Side-chain replacements in a minibinder against an LprI family protein

The target is a lysozyme inhibitor LprI family protein from an unclassified Microbulbifer.

Target sequence: MRNIFLVLFFLSGVVFASEEGGACSGMEHSGDLLCKGDTFVKPCDLGSNWGVTGCNYLRIVEAESELSSIYEKVLTQIENNESASKAKNEFMSAQEKWIEFKDSTCLFMDKSSIARGEWNEQYCILQMTKSRMEALKSYLAHLESLKCGSLECHKSAQW

Starting binder sequence: MEELKKFISSMRDATKSLVLKASFMMVLDMLKNPDKSTPEEIEEGRRVMKSAVAEFEEEQARK

Predicted complex (target, then binder):
């Protein structure tokens, strides 16, 4: 009964949103979120426990977007380096396995934690993603130094 | 309920906006945990979903 009510409640909201057309008439601009903020409160500005969950999701998707960007840069450098390109599949496989490892690890943290579940899972995802970004940044710096013939470049690529 | 979750998930995956992705993830979290939300949070969730869907439709119209 509660689940059916939530479905009907959310579906009616979708219909109304479509008819309103999402227009931002007469609104002051506050960057990219002004139109969204008129009927839409930013995730980090919500005052509820559910709002804290939303803010943490935003931090996670921001981190994952940055990780994806760094991953693509490393992949490009690997493809453009004759020696490194021989290990392209191993690099791609390592990332896929890391994603599986992160998901499993953070699900365990969620289900086994004595703390609140979504806090532990979200924190786990954020920390593991940041750690992986640092590893990929190190790979990127090393690969970029291989294109550089100066001693200064080699010093910056040291691990 | 599963159809609604799939609908929200498809928009989460399709949007290029990180704020919209987070907003759709918030809605999915509420739908997955229906007994953890207060009446105030449920109404908050409706407003977030409504505005996020409207912004998503506007995003799609620009393509």
């Amino acid at each position: 009964m509660r689940n059916i009510f939530l479905v009907l409640f959310f579906l009616s909201g979708v219909v109304f949103a479509s008819e309103e057309g999402g227009a931002c008439s007469g609104m002051e601009h506050s960057g990219d979120l002004l139109c969204k903020g008129d009927t839409f409160v930013k995730p980090c500005d919500l005052g509820s426990n559910w709002g804290v969950t939303g803010c943490n999701y935003l931090r996670i998707v921001e981190a994952e977007s940055e990780l994806s960007s760094i991953y693509e840069k490393v992949l490009t450098q690997i493809e453009n380096n004759e020696s490194a390109s021989k290990a392209k599949n191993e690099f791609m496989s390592a990332q896929e396995k890391w994603i599986e490892f992160k998901d499993s690890t953070c699900l365990f943290m969620d289900k086994s934690s004595i703390a609140r579940g979504e806090w532990n899972e979200q924190y786990c995802i954020l920390q593991m993603t940041k750690s992986r970004m640092e590893a990929l940044k190190s790979y990127l710096a090393h690969l970029e130094s291989l294109k550089c013939g100066s001693l200064e470049c080699h010093k910056s690529a040291q691990w | 309920m599963e159809e609604l979750k799939k609908f929200i998930s498809s928009m989460r995956d399709a949007t290029k906006s990180l704020v919209l992705k987070a907003s759709f993830m918030m809605v999915l979290d509420m739908l997955k945990n229906p007994d953890k939300s207060t009446p105030e949070e449920i109404e908050e969730g409706r407003r977030v979903m409504k505005s996020a869907v409207a912004e998503f439709e506007e995003e799609q119209a620009r393509k």

Every structure and binding outcome here is a computer prediction, not a measurement.

Mutant 1. The starting binder receives S23->T and E43->R. S23, in helix 2, rests on target F40, while E43, in helix 3, only grazes target F9. Tighter binding is computed for the pair, and this mutant becomes the incumbent, the design to which further replacements are applied. T23 stays on F40, and R43 has no lasting partner. The binder shifts, bringing its V19, K21 and V27 against target L58, V61 and W50, respectively, and losing a hydrogen bond from its E41 to the W50 backbone. Threonine's extra methyl group may improve the seating, but neither replacement is tested alone.

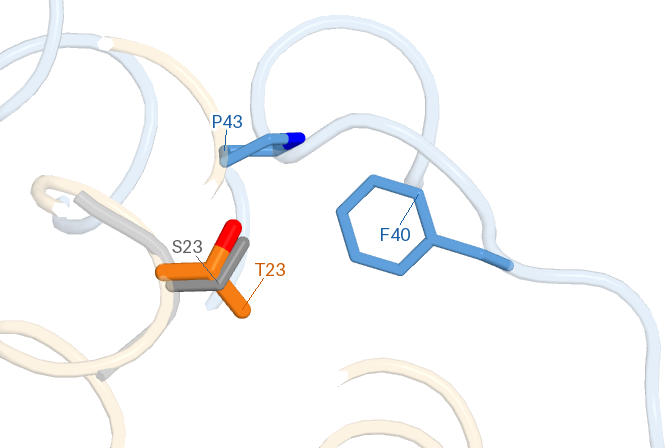
S23->T near target F40 and P43, with the old binder laid onto the new pose, the old side chain gray, the new one orange and target residues blue. Each close-up shows one of several predicted models, with close polar atoms joined by dashes; the discussion ignores those that don't recur across predictions.

Mutant 2. T23->F and M30->W replace helix 2 residues that touch target F40 and W50, respectively. The predicted effect on binding is unfavorable, and the incumbent stands. F23 reaches target L33, F40 and P43, and W30 remains on W50, but the binder moves and its V19 loses target F40, K42 and L58. The added bulk may lever that part of the helix away.

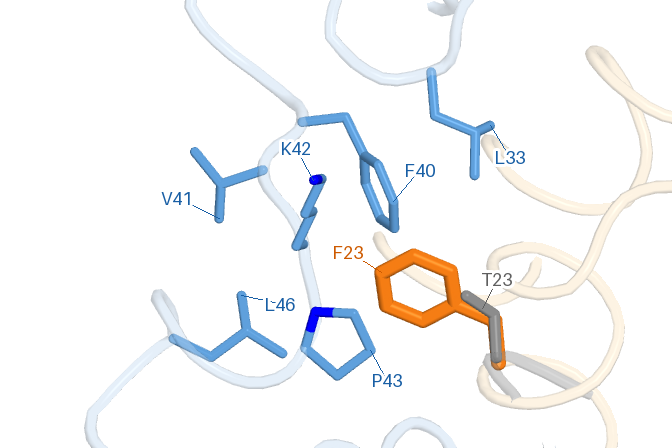
T23->F near target L33, F40 and P43, with the old binder laid onto the new pose.

Mutant 3. A22->D replaces a helix 2 alanine lying against target Y57 and L58. With aspartate in place, the target is predicted to be engaged far worse than by the incumbent, which is retained. No reliable bound arrangement emerges. A likely cause is the cost of stripping water from a carboxylate to bury it against largely nonpolar side chains.

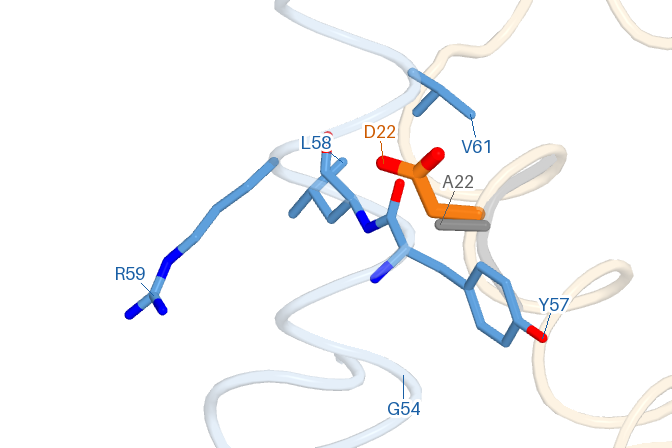
A22->D near target Y57 and L58, with the mutant laid onto the earlier design's pose.

Mutant 4. F7->Y adds a hydroxyl to a helix 1 residue that has no persistent target contact in the incumbent. Set against that design, the mutant is about equal in predicted binding and is not adopted. Y7 touches target R2, a contact that apparently adds little.

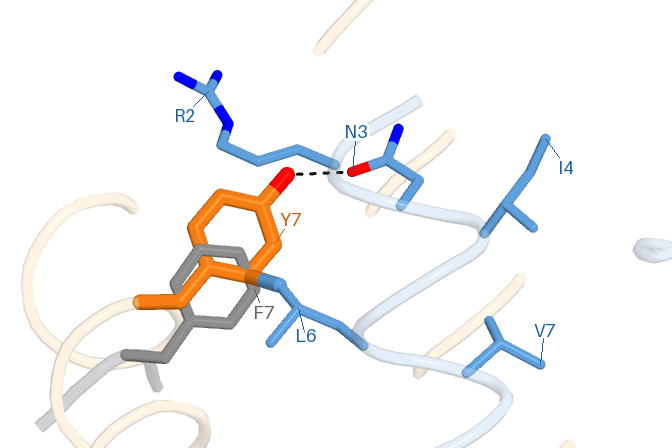
F7->Y near target R2, N3 and V7.

Mutant 5. T23->H replaces the threonine resting on target F40. The replacement severely compromises predicted affinity and is discarded. The mutant cannot be placed on the target with confidence. Taken with the phenylalanine of mutant 2, this suggests that binder position 23 suits a small side chain better than a ring.

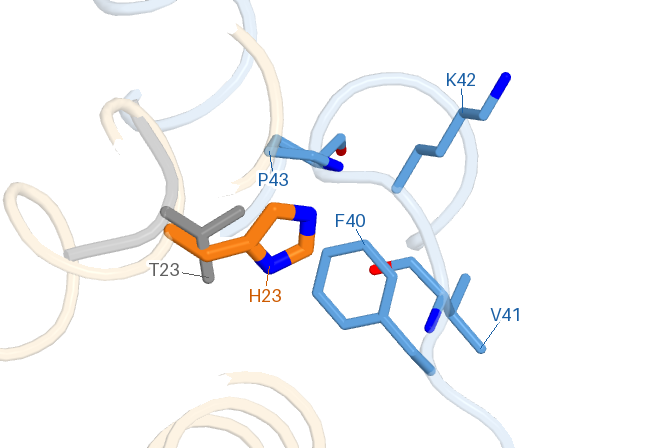
T23->H near target F40 and P43, with the mutant laid onto the earlier design's pose.

Mutant 6. Consider E3->N with E55->D. E3, in helix 1, has no regular partner, whereas E55, in helix 3, lies against target F40. The pair is expected to worsen binding greatly and is set aside. No dependable complex is obtained. Aspartate, a methylene shorter, may fail to reach F40, and both new residues favor helices less than glutamate does, but their effects cannot be separated.

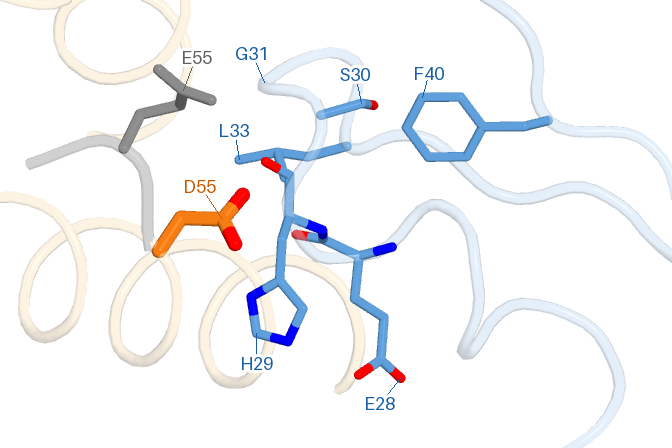
E55->D with target L33 and F40.

Mutant 7. L18->K replaces a helix 2 leucine that touches target V61, E62 and S65. Binding is computed to be tighter, and the mutant becomes the incumbent. K18 keeps V61 and E62 but not S65, the binder resettles, and its R46 leaves target F16. A positive charge near the acidic E62 might help in this setting, yet no salt bridge appears, and the contacts do not explain the gain.

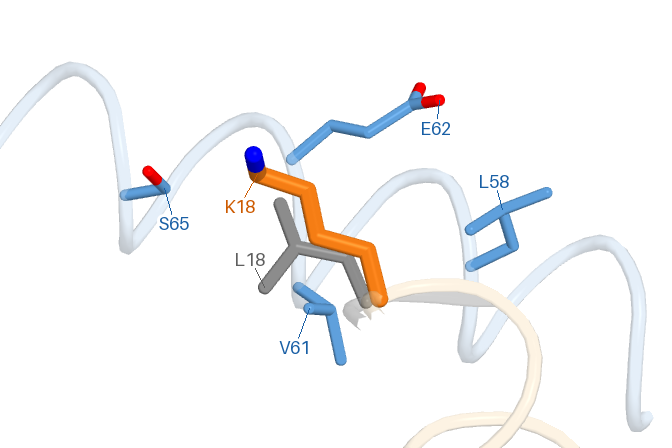
L18->K near target V61, E62 and S65.

Mutant 8. M26->I alters a helix 2 residue that nestles among target P43, L46, W50 and G54 and makes a backbone hydrogen bond with W50. The modelled effect on binding is strongly unfavorable, so methionine stays. No trustworthy placement is found for the mutant. Methionine's long, flexible chain probably fits a recess that the shorter, beta-branched isoleucine cannot fill.

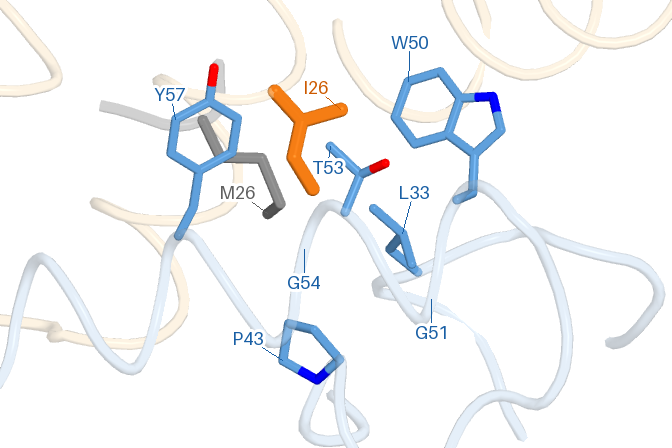
M26->I among target P43, W50 and G54.

Mutant 9. R46->K and V48->A both fall in helix 3. R46 touches target L11 and hydrogen-bonds to its backbone, while V48 sits on target L46 and W50. With both in place, predicted engagement is far poorer than the incumbent's, and neither is kept. K46 has no stable partner, and A48 meets target L34 instead. As the binder moves, its T23 and S51 lose target F40, and its M26 loses target L46. Loss of either the arginine hydrogen bond or the valine's nonpolar bulk could be responsible.

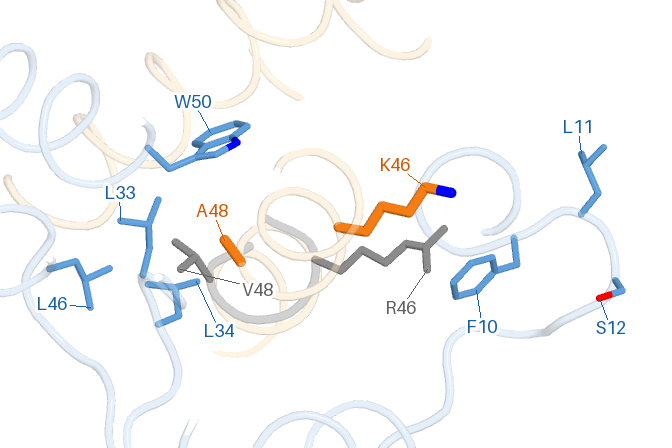
R46->K and V48->A with target L11, L34, L46 and W50.

Mutant 10. S37->L changes a residue in the loop between helices 2 and 3 that has no sustained target contact in the incumbent. Compared with that design, the mutant shows superior predicted binding and takes its place. The binder adjusts, its L37 settles on target W50, and its E41 gains a hydrogen bond to the same tryptophan. Leucine plausibly supplies nonpolar cover for the indole that serine cannot.

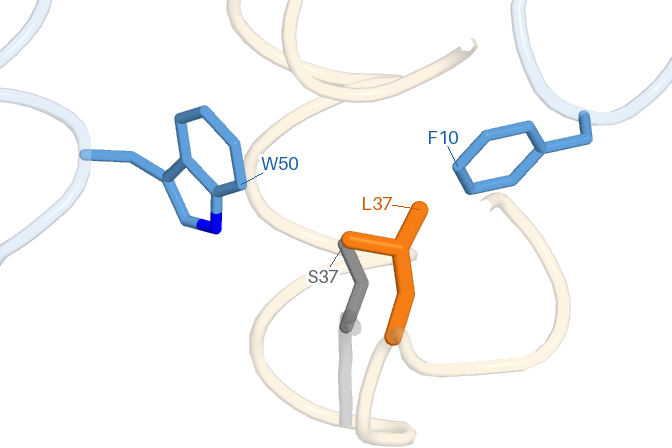
S37->L near target F10 and W50.

Mutant 11. K50->F and S51->F replace neighbors in helix 3, the first salt-bridged to target D38 and the second touching target F40. Together they sharply reduce predicted affinity and are dropped. Binder F50 meets target I4 and L8, and binder F51 spreads over target D38, T39 and F40. The salt bridge is gone, and in the shifted complex target W50 loses its contact with binder D29 and its hydrogen bond with binder E41. Added contacts, including some at binder M26, apparently fail to repay these losses.

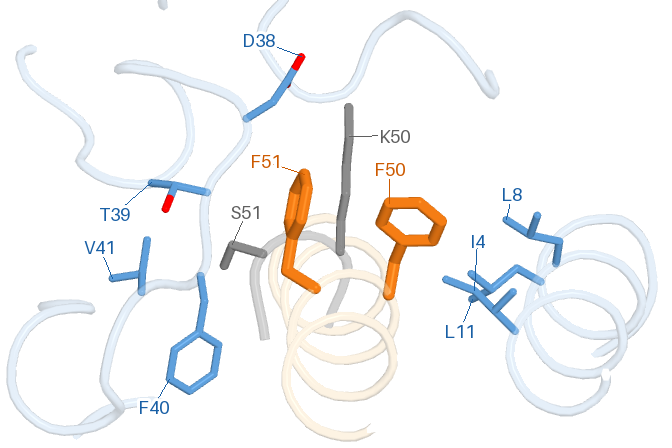
K50->F and S51->F with target I4, L8, D38 and F40.

Mutant 12. Take E44->R, at a helix 3 position that hydrogen-bonds to target S48. This charge reversal is expected to worsen binding, and the incumbent remains. R44 forms a salt bridge with target D32, touches target L34 and hydrogen-bonds to the backbone of target L46. However, binder D29 and L37 leave target W50, and binder K18 leaves target E62. The arginine seems to find its partners at the price of a poorer overall fit.

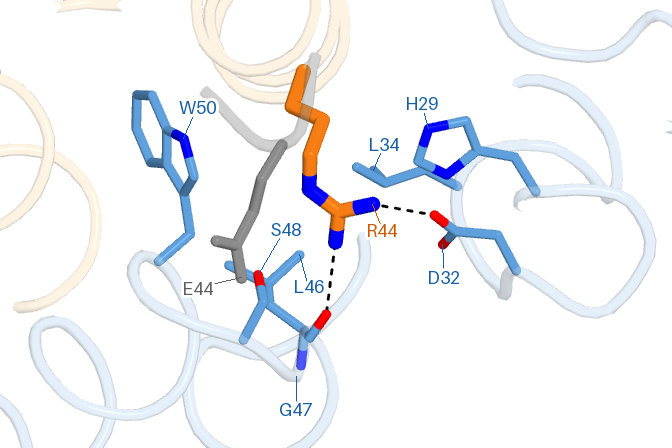
E44->R near target D32, L34, L46 and S48.

Mutant 13. L20->I and L37->I exchange two leucines for their isomer. L20, in helix 2, contacts target F40, and L37 contacts target W50. Weaker binding is computed, so both leucines stay. I20 only brushes F40, I37 has no steady partner, and the displaced binder's D29 and E41 lose W50. Branching closer to the backbone may limit reach at either site.

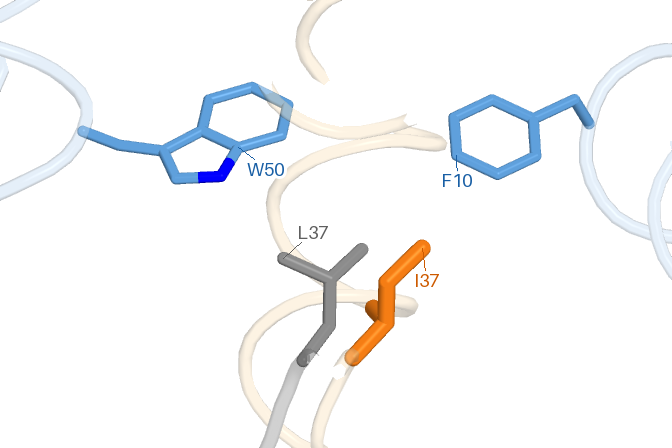
L37->I near target F10 and W50.

Mutant 14. A52->I enlarges a helix 3 residue that lies against target F40. Its predicted effect on binding is highly unfavorable, and alanine is retained. I52 still touches F40, although the binder shifts. The contacts do not account for so large a loss, but crowding at a closely fitted spot is one possibility.

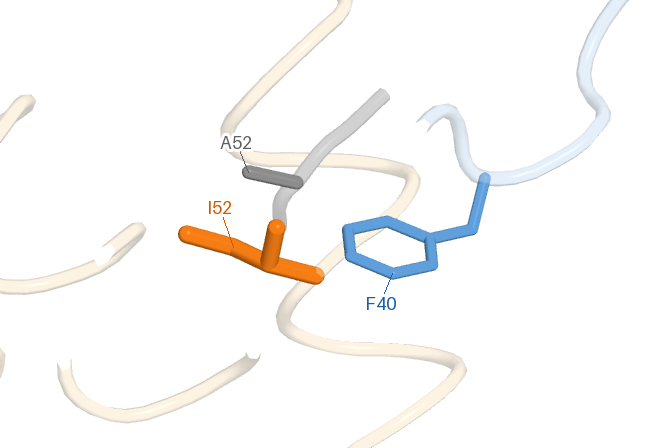
A52->I beside target F40.

Mutant 15. L37->Y replaces the loop leucine resting on target W50. With tyrosine there, the target is predicted to be held less well than by the incumbent, which stands. Y37 still touches W50, and binder M26 gains contacts, but the rearrangement breaks the hydrogen bonds from binder D29 to target Y57 and from binder E41 to W50. Leucine's advantage may be that it covers the tryptophan while leaving room for these polar interactions.

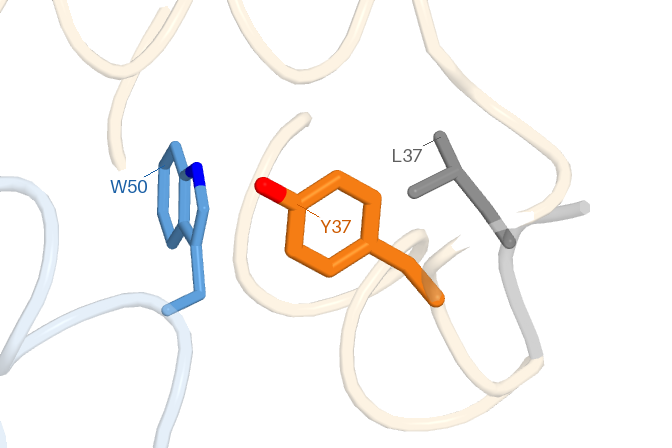
L37->Y beside target W50, with the old binder laid onto the new pose.

Mutant 16. E44->D and A54->P both alter helix 3, where E44 hydrogen-bonds to target S48 and A54 makes no lasting target contact. Against the incumbent, the mutant's modelled binding is far inferior, and it is not carried forward. D44 touches target L46 instead of bonding to S48, and binder V48 loses L46. Aspartate may be too short for the bond, and proline, which lacks an amide hydrogen, may disrupt the helix. Either could dominate.

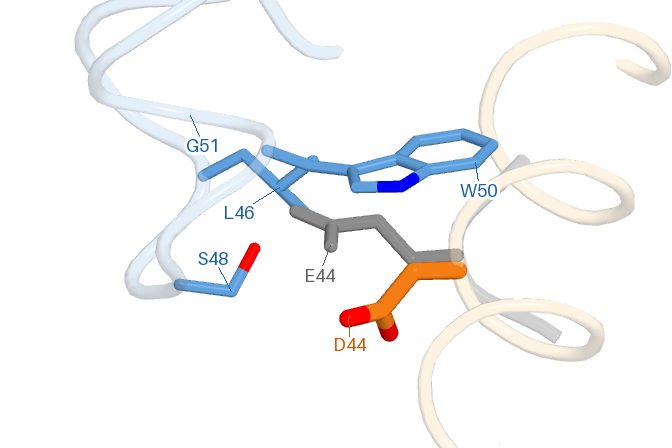
E44->D near target L46, S48 and W50.

Mutant 17. K18->L restores the original residue where lysine touches target V61 and E62. The replacement essentially spares predicted affinity, and the incumbent keeps its lysine. L18 has the same partners, and a shift brings binder M25 onto V61. The advantage of lysine in mutant 7 thus appears to depend on context, since it is not evident once binder L37 is present.

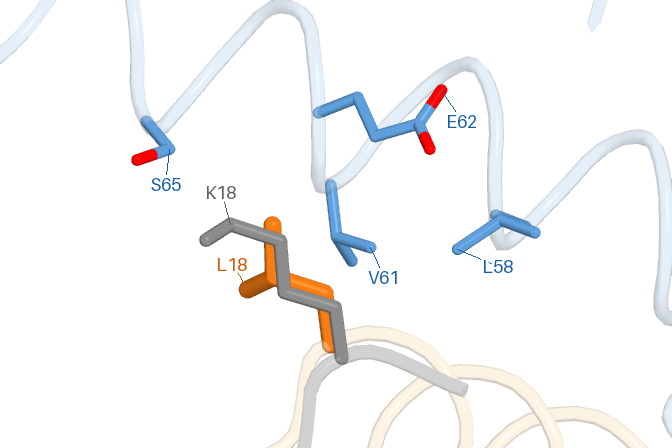
K18->L near target V61, E62 and S65.

Mutant 18. Consider I42->W, at a helix 3 position with no consistent target contact in the incumbent. It is expected to worsen binding and is not adopted. W42 likewise finds no partner. Binder M26, E44 and V48 gain contacts, but binder D29 loses target W50 and Y57, including its hydrogen bond to the tyrosine. The effect is probably indirect, perhaps arising from altered packing within the binder.

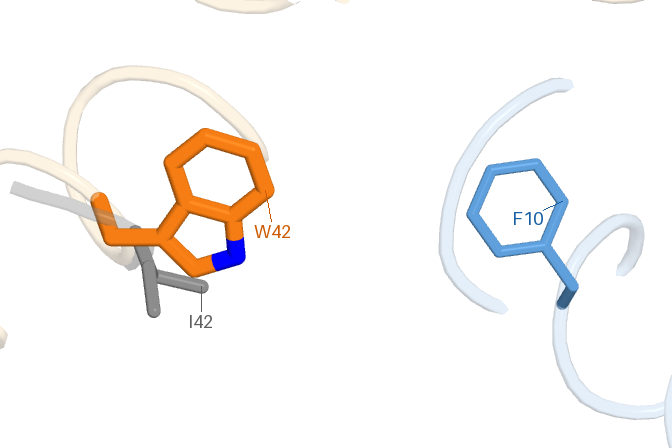
I42->W with target F10.

The best design overall is mutant 10, which carries L18->K, S23->T, S37->L and E43->R. Its interface is modelled with confidence, and it is predicted to bind far better than the starting design.

Final binder sequence: MEELKKFISSMRDATKSKVLKATFMMVLDMLKNPDKLTPEEIREGRRVMKSAVAEFEEEQARK

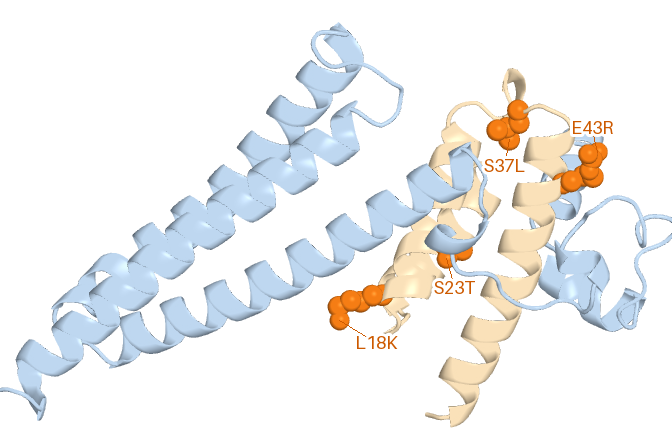
The whole final complex, with the target pale blue, the binder pale orange and the side chains that differ from the start as orange spheres.

The predictions favor a binder whose helices 2 and 3 fit closely around target F40, W50 and Y57. Around W50, they prefer a flexible methionine at binder position 26 and a leucine at loop position 37, with binder V48 resting on target L46 nearby. Acidic side chains supply hydrogen bonds, from binder D29, E41 and E44 to target Y57, W50 and S48, respectively, and binder K50 pairs with target D38. Many mutants with weaker predicted binding lose one or more of these polar links, though always alongside other changes.

Where the helices meet the target, the predictions favor small side chains at several positions: alanine at binder position 22, against target Y57 and L58, and threonine at 23 and alanine at 52, against target F40. Binder V19, L20, S51 and E55 complete the surface that meets F40, although none is tested alone. Binder position 18 accepts either lysine or leucine in the final setting.

The predictions argue against a carboxylate at binder position 22, rings at 23, isoleucine at 26 or 52, tyrosine at 37, tryptophan at 42 and charge reversal at 44. Proline within helix 3 is also suspect. On this target, a larger side chain that gains contacts of its own often does so while displacing those that its neighbors already make.